The surface covered by this binder was a methionine-rich patch on a cyclase from Actinomycetota, made up of a loop, the helix that follows it, and parts of the neighbouring strands and loops. The binder was a 63-residue miniprotein that laid two helices against it.

Target sequence (possibly one domain of the protein): MADQTESSIIIEATPAEVMAVVADLKNYPSWASAIKRVEIDESDKSGRPLRVTISIDAGAMRDTVSLAYDWSGSPDVVSWSLEDAKMLTAMDGAYEVREHPEGAEVSYRLTVDLSMPMLSMIKRKAEKDVVDSALKQLKKFVEEQ

Starting binder: SKALEKAKKEAKKILRRIFNWFVNILADFKDSPDPALREQARRQYREVKRIYEERMEAIDNAQ

The two are predicted to dock like this:
Amino acid sequence: MADQTESSIIIEATPAEVMAVVADLKNYPSWASAIKRVEIDESDKSGRPLRVTISIDAGAMRDTVSLAYDWSGSPDVVSWSLEDAKMLTAMDGAYEVREHPEGAEVSYRLTVDLSMPMLSMIKRKAEKDVVDSALKQLKKFVEEQ
Amino acid sequence: SKALEKAKKEAKKILRRIFNWFVNILADFKDSPDPALREQARRQYREVKRIYEERMEAIDNAQ
Repeated sequence: MADQTESSIIIEATPAEVMAVVADLKNYPSWASAIKRVEIDESDKSGRPLRVTISIDAGAMRDTVSLAYDWSGSPDVVSWSLEDAKMLTAMDGAYEVREHPEGAEVSYRLTVDLSMPMLSMIKRKAEKDVVDSALKQLKKFVEEQ
Repeated sequence: SKALEKAKKEAKKILRRIFNWFVNILADFKDSPDPALREQARRQYREVKRIYEERMEAIDNAQ
């Protein structure tokens, strides 16, 4: 059973408003500091991204990745998995959005592996930094709209 | 061949970049007040270094 790093945050917006931002991958570079470029390679009939290429630059973690998106849990959940990368051998994750009295509770789960084994202390720190940073930036961006 | 040597150079560059990143993460724990975390970081550094050196040698010897 694979462990995933997960964090949650309360965002003062509706679940639908949060999911609309999460689904707008082309706009990620405007608010997610680690995401430098997004190309939508394939979209579904309603325009949601299915396959994307993302350039990631988070200091020491830099890669260009191809991800496959799964919208079967929409509107509550969106998930993705890694199809191709240079350094990464896994980058699987999900956003989950639930109603909360103050707006929405947004959970982010992530697993990351590299072509060189990630020992436990390294993996936990790297994954937690990505997850916490992403949630904080999403909250800021959504609430400042 | 030139293609092989270029491929080896690029593989080593990626591997060194990963190694440096892992070492930088572990360095955050080197001065931890928790002696258990310091010891865990030292053990993981030694293992990371062993794996890194083994893979660098494998790249050098690749055909």

All structures and binding changes here were computed from modelled interfaces, and none was measured. Each candidate was made from, and compared with, the best design up to that point, called the template.

## Candidate 1: I25S

In the I25S variant, predicted recognition of the target was far poorer than in the starting design. I25, on the binder's first helix, had rested against target I122 and K125. With serine, the binder could not be placed reliably, probably because a small polar side chain cannot replace that hydrophobic contact. Isoleucine stayed.

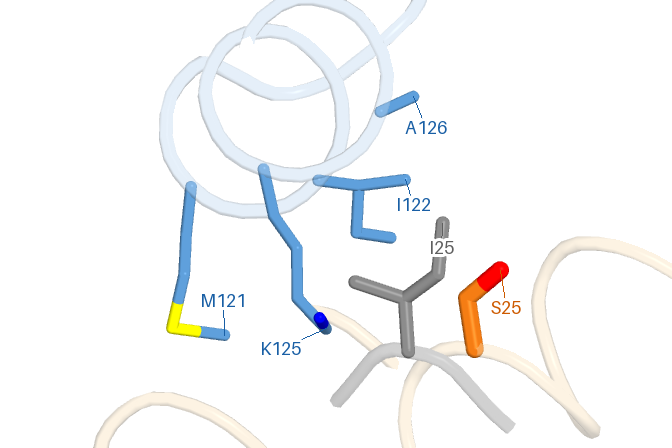
I25S, with the old side chain in gray, the new one in orange, and target M121, I122, K125 and A126 in blue. Only one of the repeated predictions is pictured each time, with dashes for its possible hydrogen bonds; the text follows the consensus of the predictions, so the two can differ.

## Candidate 2: D28E

When D28E was applied, predicted binding went up. Aspartate on the first helix had only grazed target K125, whereas glutamate, one methylene longer, formed a salt bridge with it. The new carboxylate also lay near the negative charge of target D129, but the attraction apparently outweighed that repulsion. E28 entered the template.

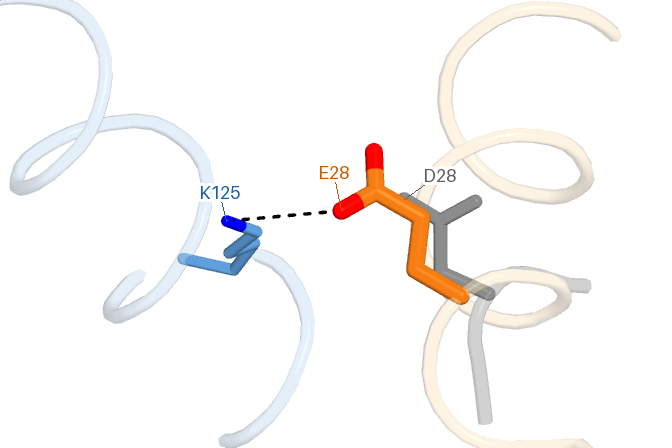
D28E beside target K125.

## Candidate 3: Q44E

Q44E improved modelled binding. On the second helix, glutamine had touched target L119 and M121 and hydrogen-bonded to S120 and the M121 backbone. Glutamate kept all this and added bonds to the backbone of S120 and I122, while binder Q40 gained a bond to S120.

Target residues 120 to 122 begin a helix, where backbone NH groups lack their usual partners. A carboxylate can accept several hydrogen bonds there and complements the positive end of the helix dipole, which likely explains the gain. E44 was carried forward.

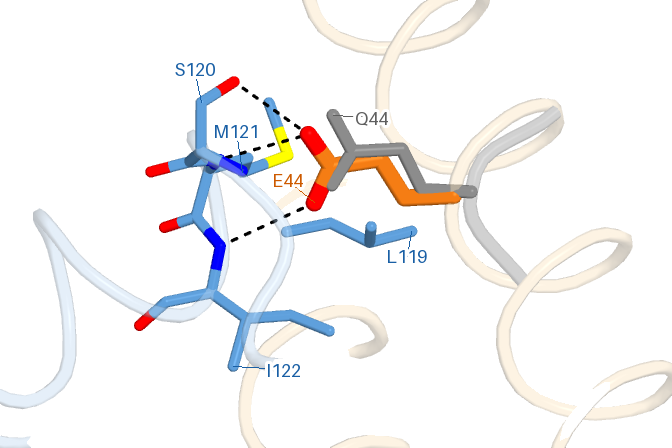
Q44E with target L119, S120, M121 and I122.

## Candidate 4: W21F and V48T

With W21F and V48T together, computed recognition improved over the template. On the first helix, phenylalanine kept tryptophan's contacts with target A60, M61, L114 and A126, losing only M87. On the second, valine had packed against target M116 and L119, which threonine hardly reached, while binder Y52 gained contact with M116.

The smaller ring may have fitted better, but the contacts offer no clear explanation, and neither mutation was tested alone. Both joined the template.

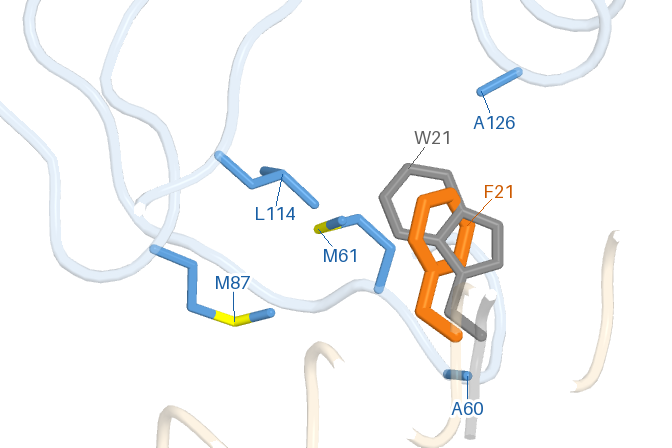
W21F among target A60, M61, M87, L114 and A126.

## Candidate 5: F22Q and R55K

When F22Q and R55K were applied, predicted binding stayed about flat. F22, on the first helix, had touched target L114, M116, P117, M118 and I122. Glutamine kept the last two and hydrogen-bonded to the M116 backbone. On the second helix, lysine traded arginine's bond to the target S115 backbone and its P117 contact for packing against M116, which binder F19 now also reached. Gains and losses may have cancelled, and the template was unchanged.

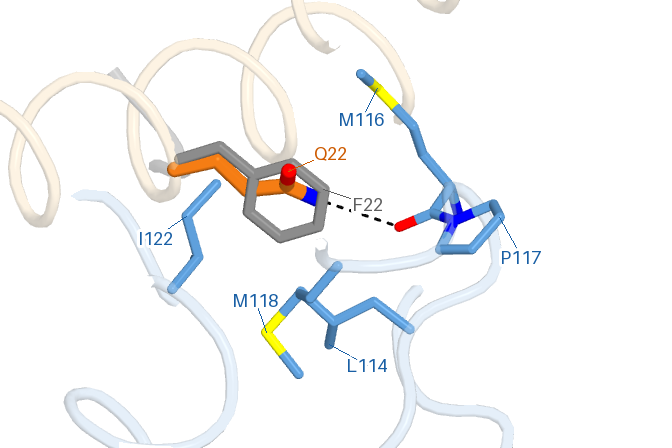
F22Q with target L114, M116, P117, M118 and I122.

## Candidate 6: L37K

L37K had essentially no effect on modelled binding. Both side chains reached target M121 from the second helix, so lysine's aliphatic stem presumably stood in for leucine. The template kept L37.

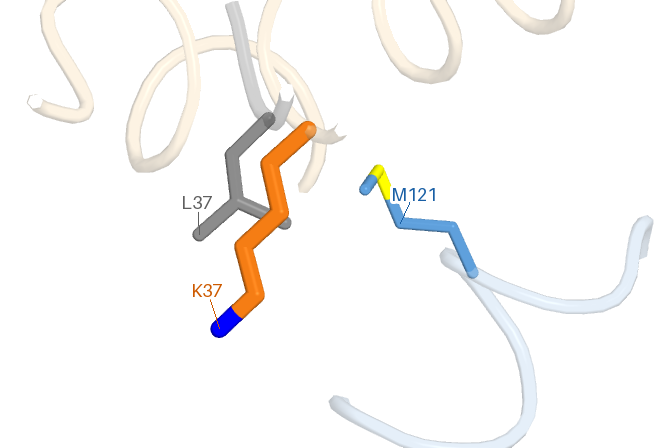
L37K next to target M121.

## Candidate 7: E44I

In the E44I variant, predicted recognition was far poorer than in the template. No dependable binding arrangement emerged. Isoleucine's side chain cannot make glutamate's hydrogen bonds to target S120, M121 and I122, and their loss was the likely cause. The mutation was dropped.

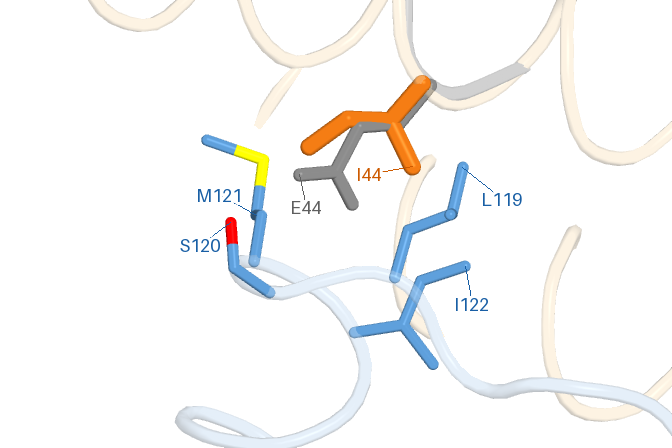
E44I, laid onto the earlier design's pose, with target L119, S120, M121 and I122.

## Candidate 8: E44V

With E44V applied, computed binding went down. Valine sat against target L119, M121 and I122 but made none of the hydrogen bonds. Packing around target M121 also shifted, as binder A41 gained contact and L26 and L37 lost it. Hydrophobic contact apparently could not replace the polar network, and E44 remained.

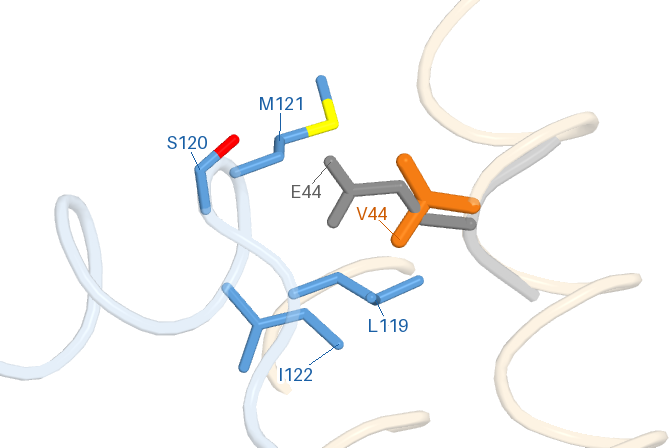
E44V facing target L119, S120, M121 and I122.

## Candidate 9: E44F

E44F greatly weakened predicted binding and left the binder's placement uncertain. Phenylalanine likewise offers no acceptor for the start of the target helix. It and isoleucine may have fared worse than valine because they added more bulk as well as removing the bonds. Glutamate was retained.

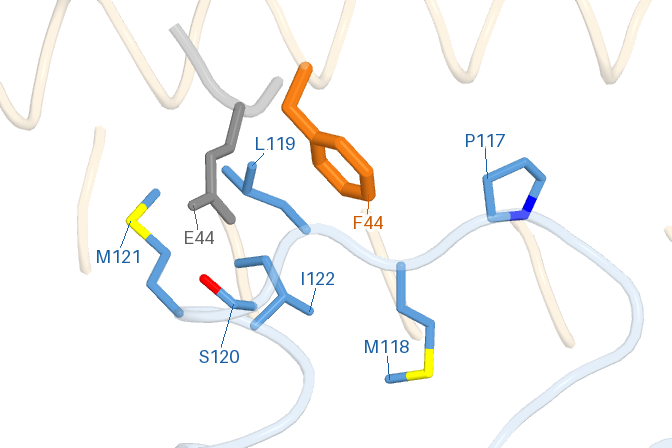
E44F with target residues P117 through I122.

## Candidate 10: I14M and L15V

In the variant with I14M and L15V, modelled recognition roughly equalled the template's. On the first helix, methionine kept isoleucine's contact with target M87 and added K86, while valine touched M116 as leucine had. Binder I51 and Y52 lost their contacts with target M116, possibly offsetting any gain. Neither mutation was kept.

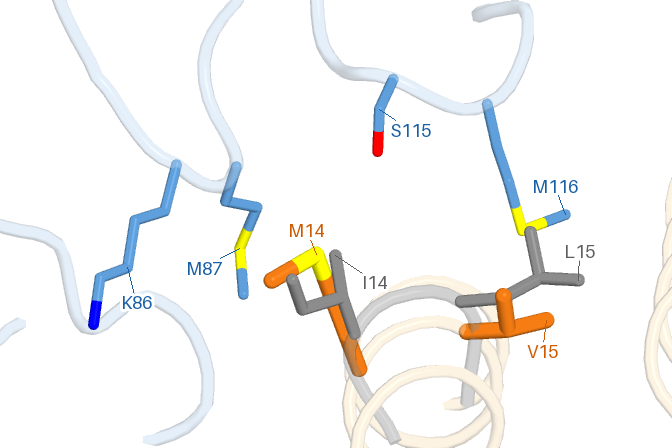
I14M and L15V with target K86, M87, S115 and M116.

## Candidate 11: R17Q

When R17Q was introduced, predicted binding stayed about level. Arginine and glutamine both leaned on target M87 from the first helix, suggesting that the positive charge contributed little. The template kept R17.

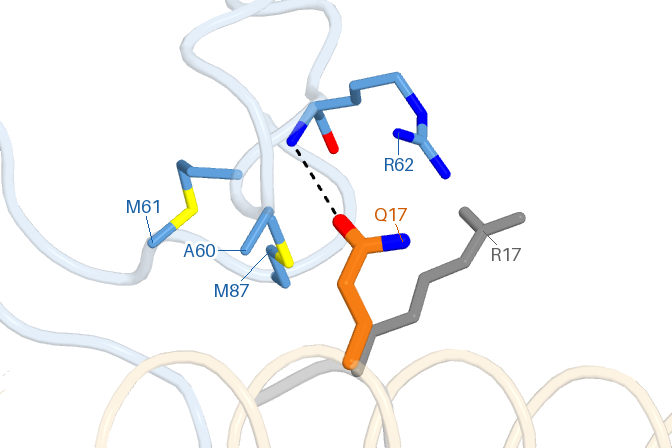
R17Q near target A60, M61, R62 and M87.

## Candidate 12: E47Y

E47Y made no appreciable difference to computed binding. Tyrosine met target L119 from the second helix just as glutamate had, and binder A41 picked up a contact with target M121. The ring found no additional partner, which may be why it brought no benefit. It was not adopted.

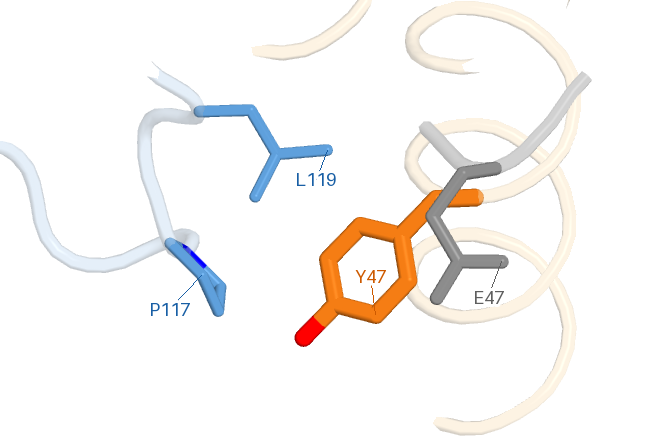
E47Y alongside target P117 and L119.

## Candidate 13: F21R and I51A

With F21R and I51A, predicted recognition was far poorer than in the template. Arginine formed a salt bridge with target D129 and still touched M61, but gave up phenylalanine's contacts with A60, L114 and A126. On the second helix, alanine scarcely reached target M116, which isoleucine had covered. The salt bridge apparently could not pay for the lost packing, although the two mutations' shares cannot be separated. Both were discarded.

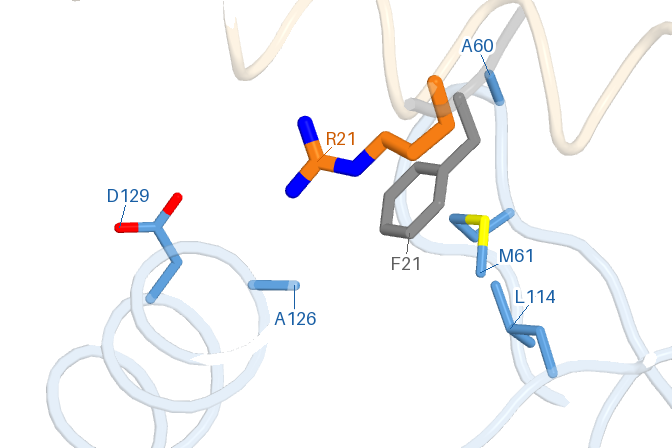
F21R with target A60, M61, L114, A126 and D129.

## Candidate 14: F29V and T48I

When F29V and T48I were applied, modelled binding fell. On the first helix, valine still touched phenylalanine's partners, target M121 and K125. Isoleucine packed against target L119 and I122, which threonine had only brushed, and binder E28 added packing with K125.

These contacts do not explain the decline. Valine may have buried less surface, or isoleucine may have crowded the interface. The template stood.

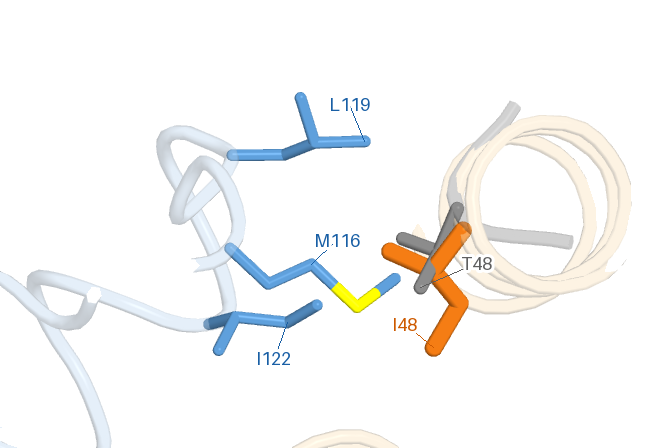
T48I with target M116, L119 and I122.

## Candidate 15: Y52M

Y52M had no clear effect on predicted binding. Methionine took over tyrosine's contact with target M116, so this second-helix position did not seem to require a ring. Y52 stayed.

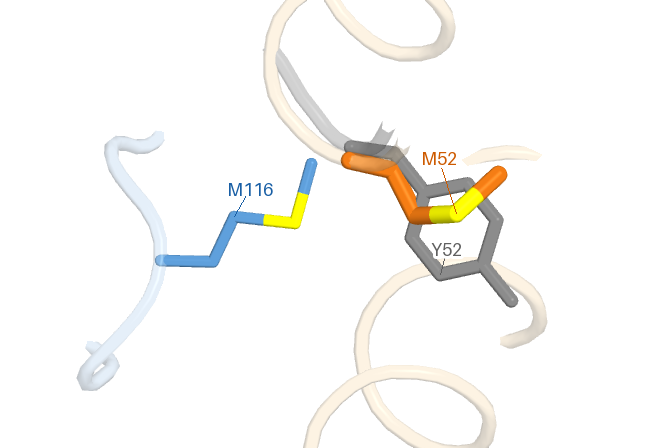
Y52M beside target M116.

## Candidate 16: F22Q and R55Y

In the variant with F22Q and R55Y, computed recognition was about equal to the template's. Glutamine again kept contact with target M118 and I122, this time exchanging the ring's other packing for hydrogen bonds to the M116 and P117 backbone. Tyrosine lay against target M116 and P117 without arginine's bond to S115, and binder I18 lost touch with M116. The new bonds plausibly compensated for lost packing. Neither mutation was carried forward.

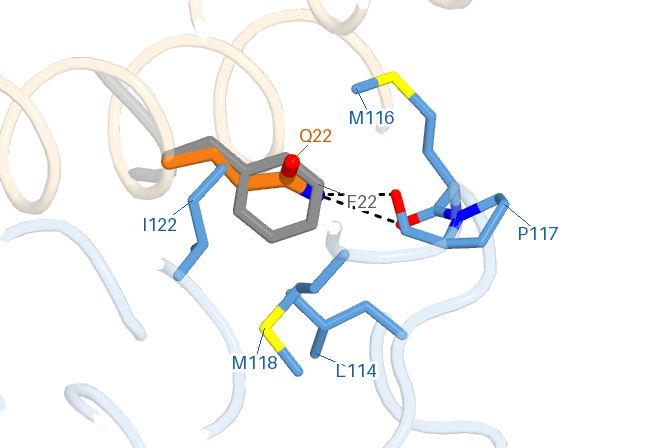
F22Q among target L114, M116, P117, M118 and I122.

## What the target wants from a binder

The best design was candidate 4, carrying W21F, D28E, Q44E and V48T. It was predicted to bind far better than the start, and its interface was modelled with confidence.

Final binder: SKALEKAKKEAKKILRRIFNFFVNILAEFKDSPDPALREQARREYRETKRIYEERMEAIDNAQ

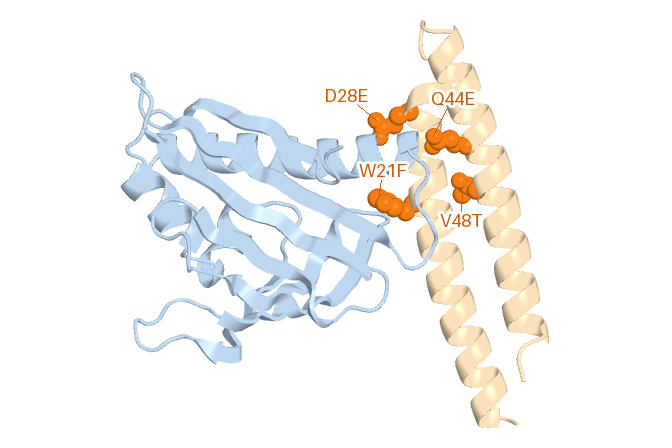
The whole final complex, with the target in pale blue, the binder in pale orange, and side chains that differ from the start as orange spheres.

The predictions favored a hydrophobic face on the binder's first helix, with I18, F21, F22, I25, L26 and F29 covering the patch around target L114, M116, M121 and I122. They also favored two glutamates: E44 to accept hydrogen bonds from the start of the target helix, and E28 to reach target K125. F21 and T48 were supported only as a pair.

Binder positions 14, 15, 17, 37, 47, 52 and 55 tolerated the substitutions tried without predicted gain. Position 22 accepted a glutamine that bonded to the target backbone, though it was only tested alongside changes at 55. The predictions argued against serine at 25, hydrophobic residues at 44, F21R with I51A, and F29V with T48I. Overall, they favored preserving the nonpolar face and placing acidic side chains where the target offers a lysine or free backbone NH groups.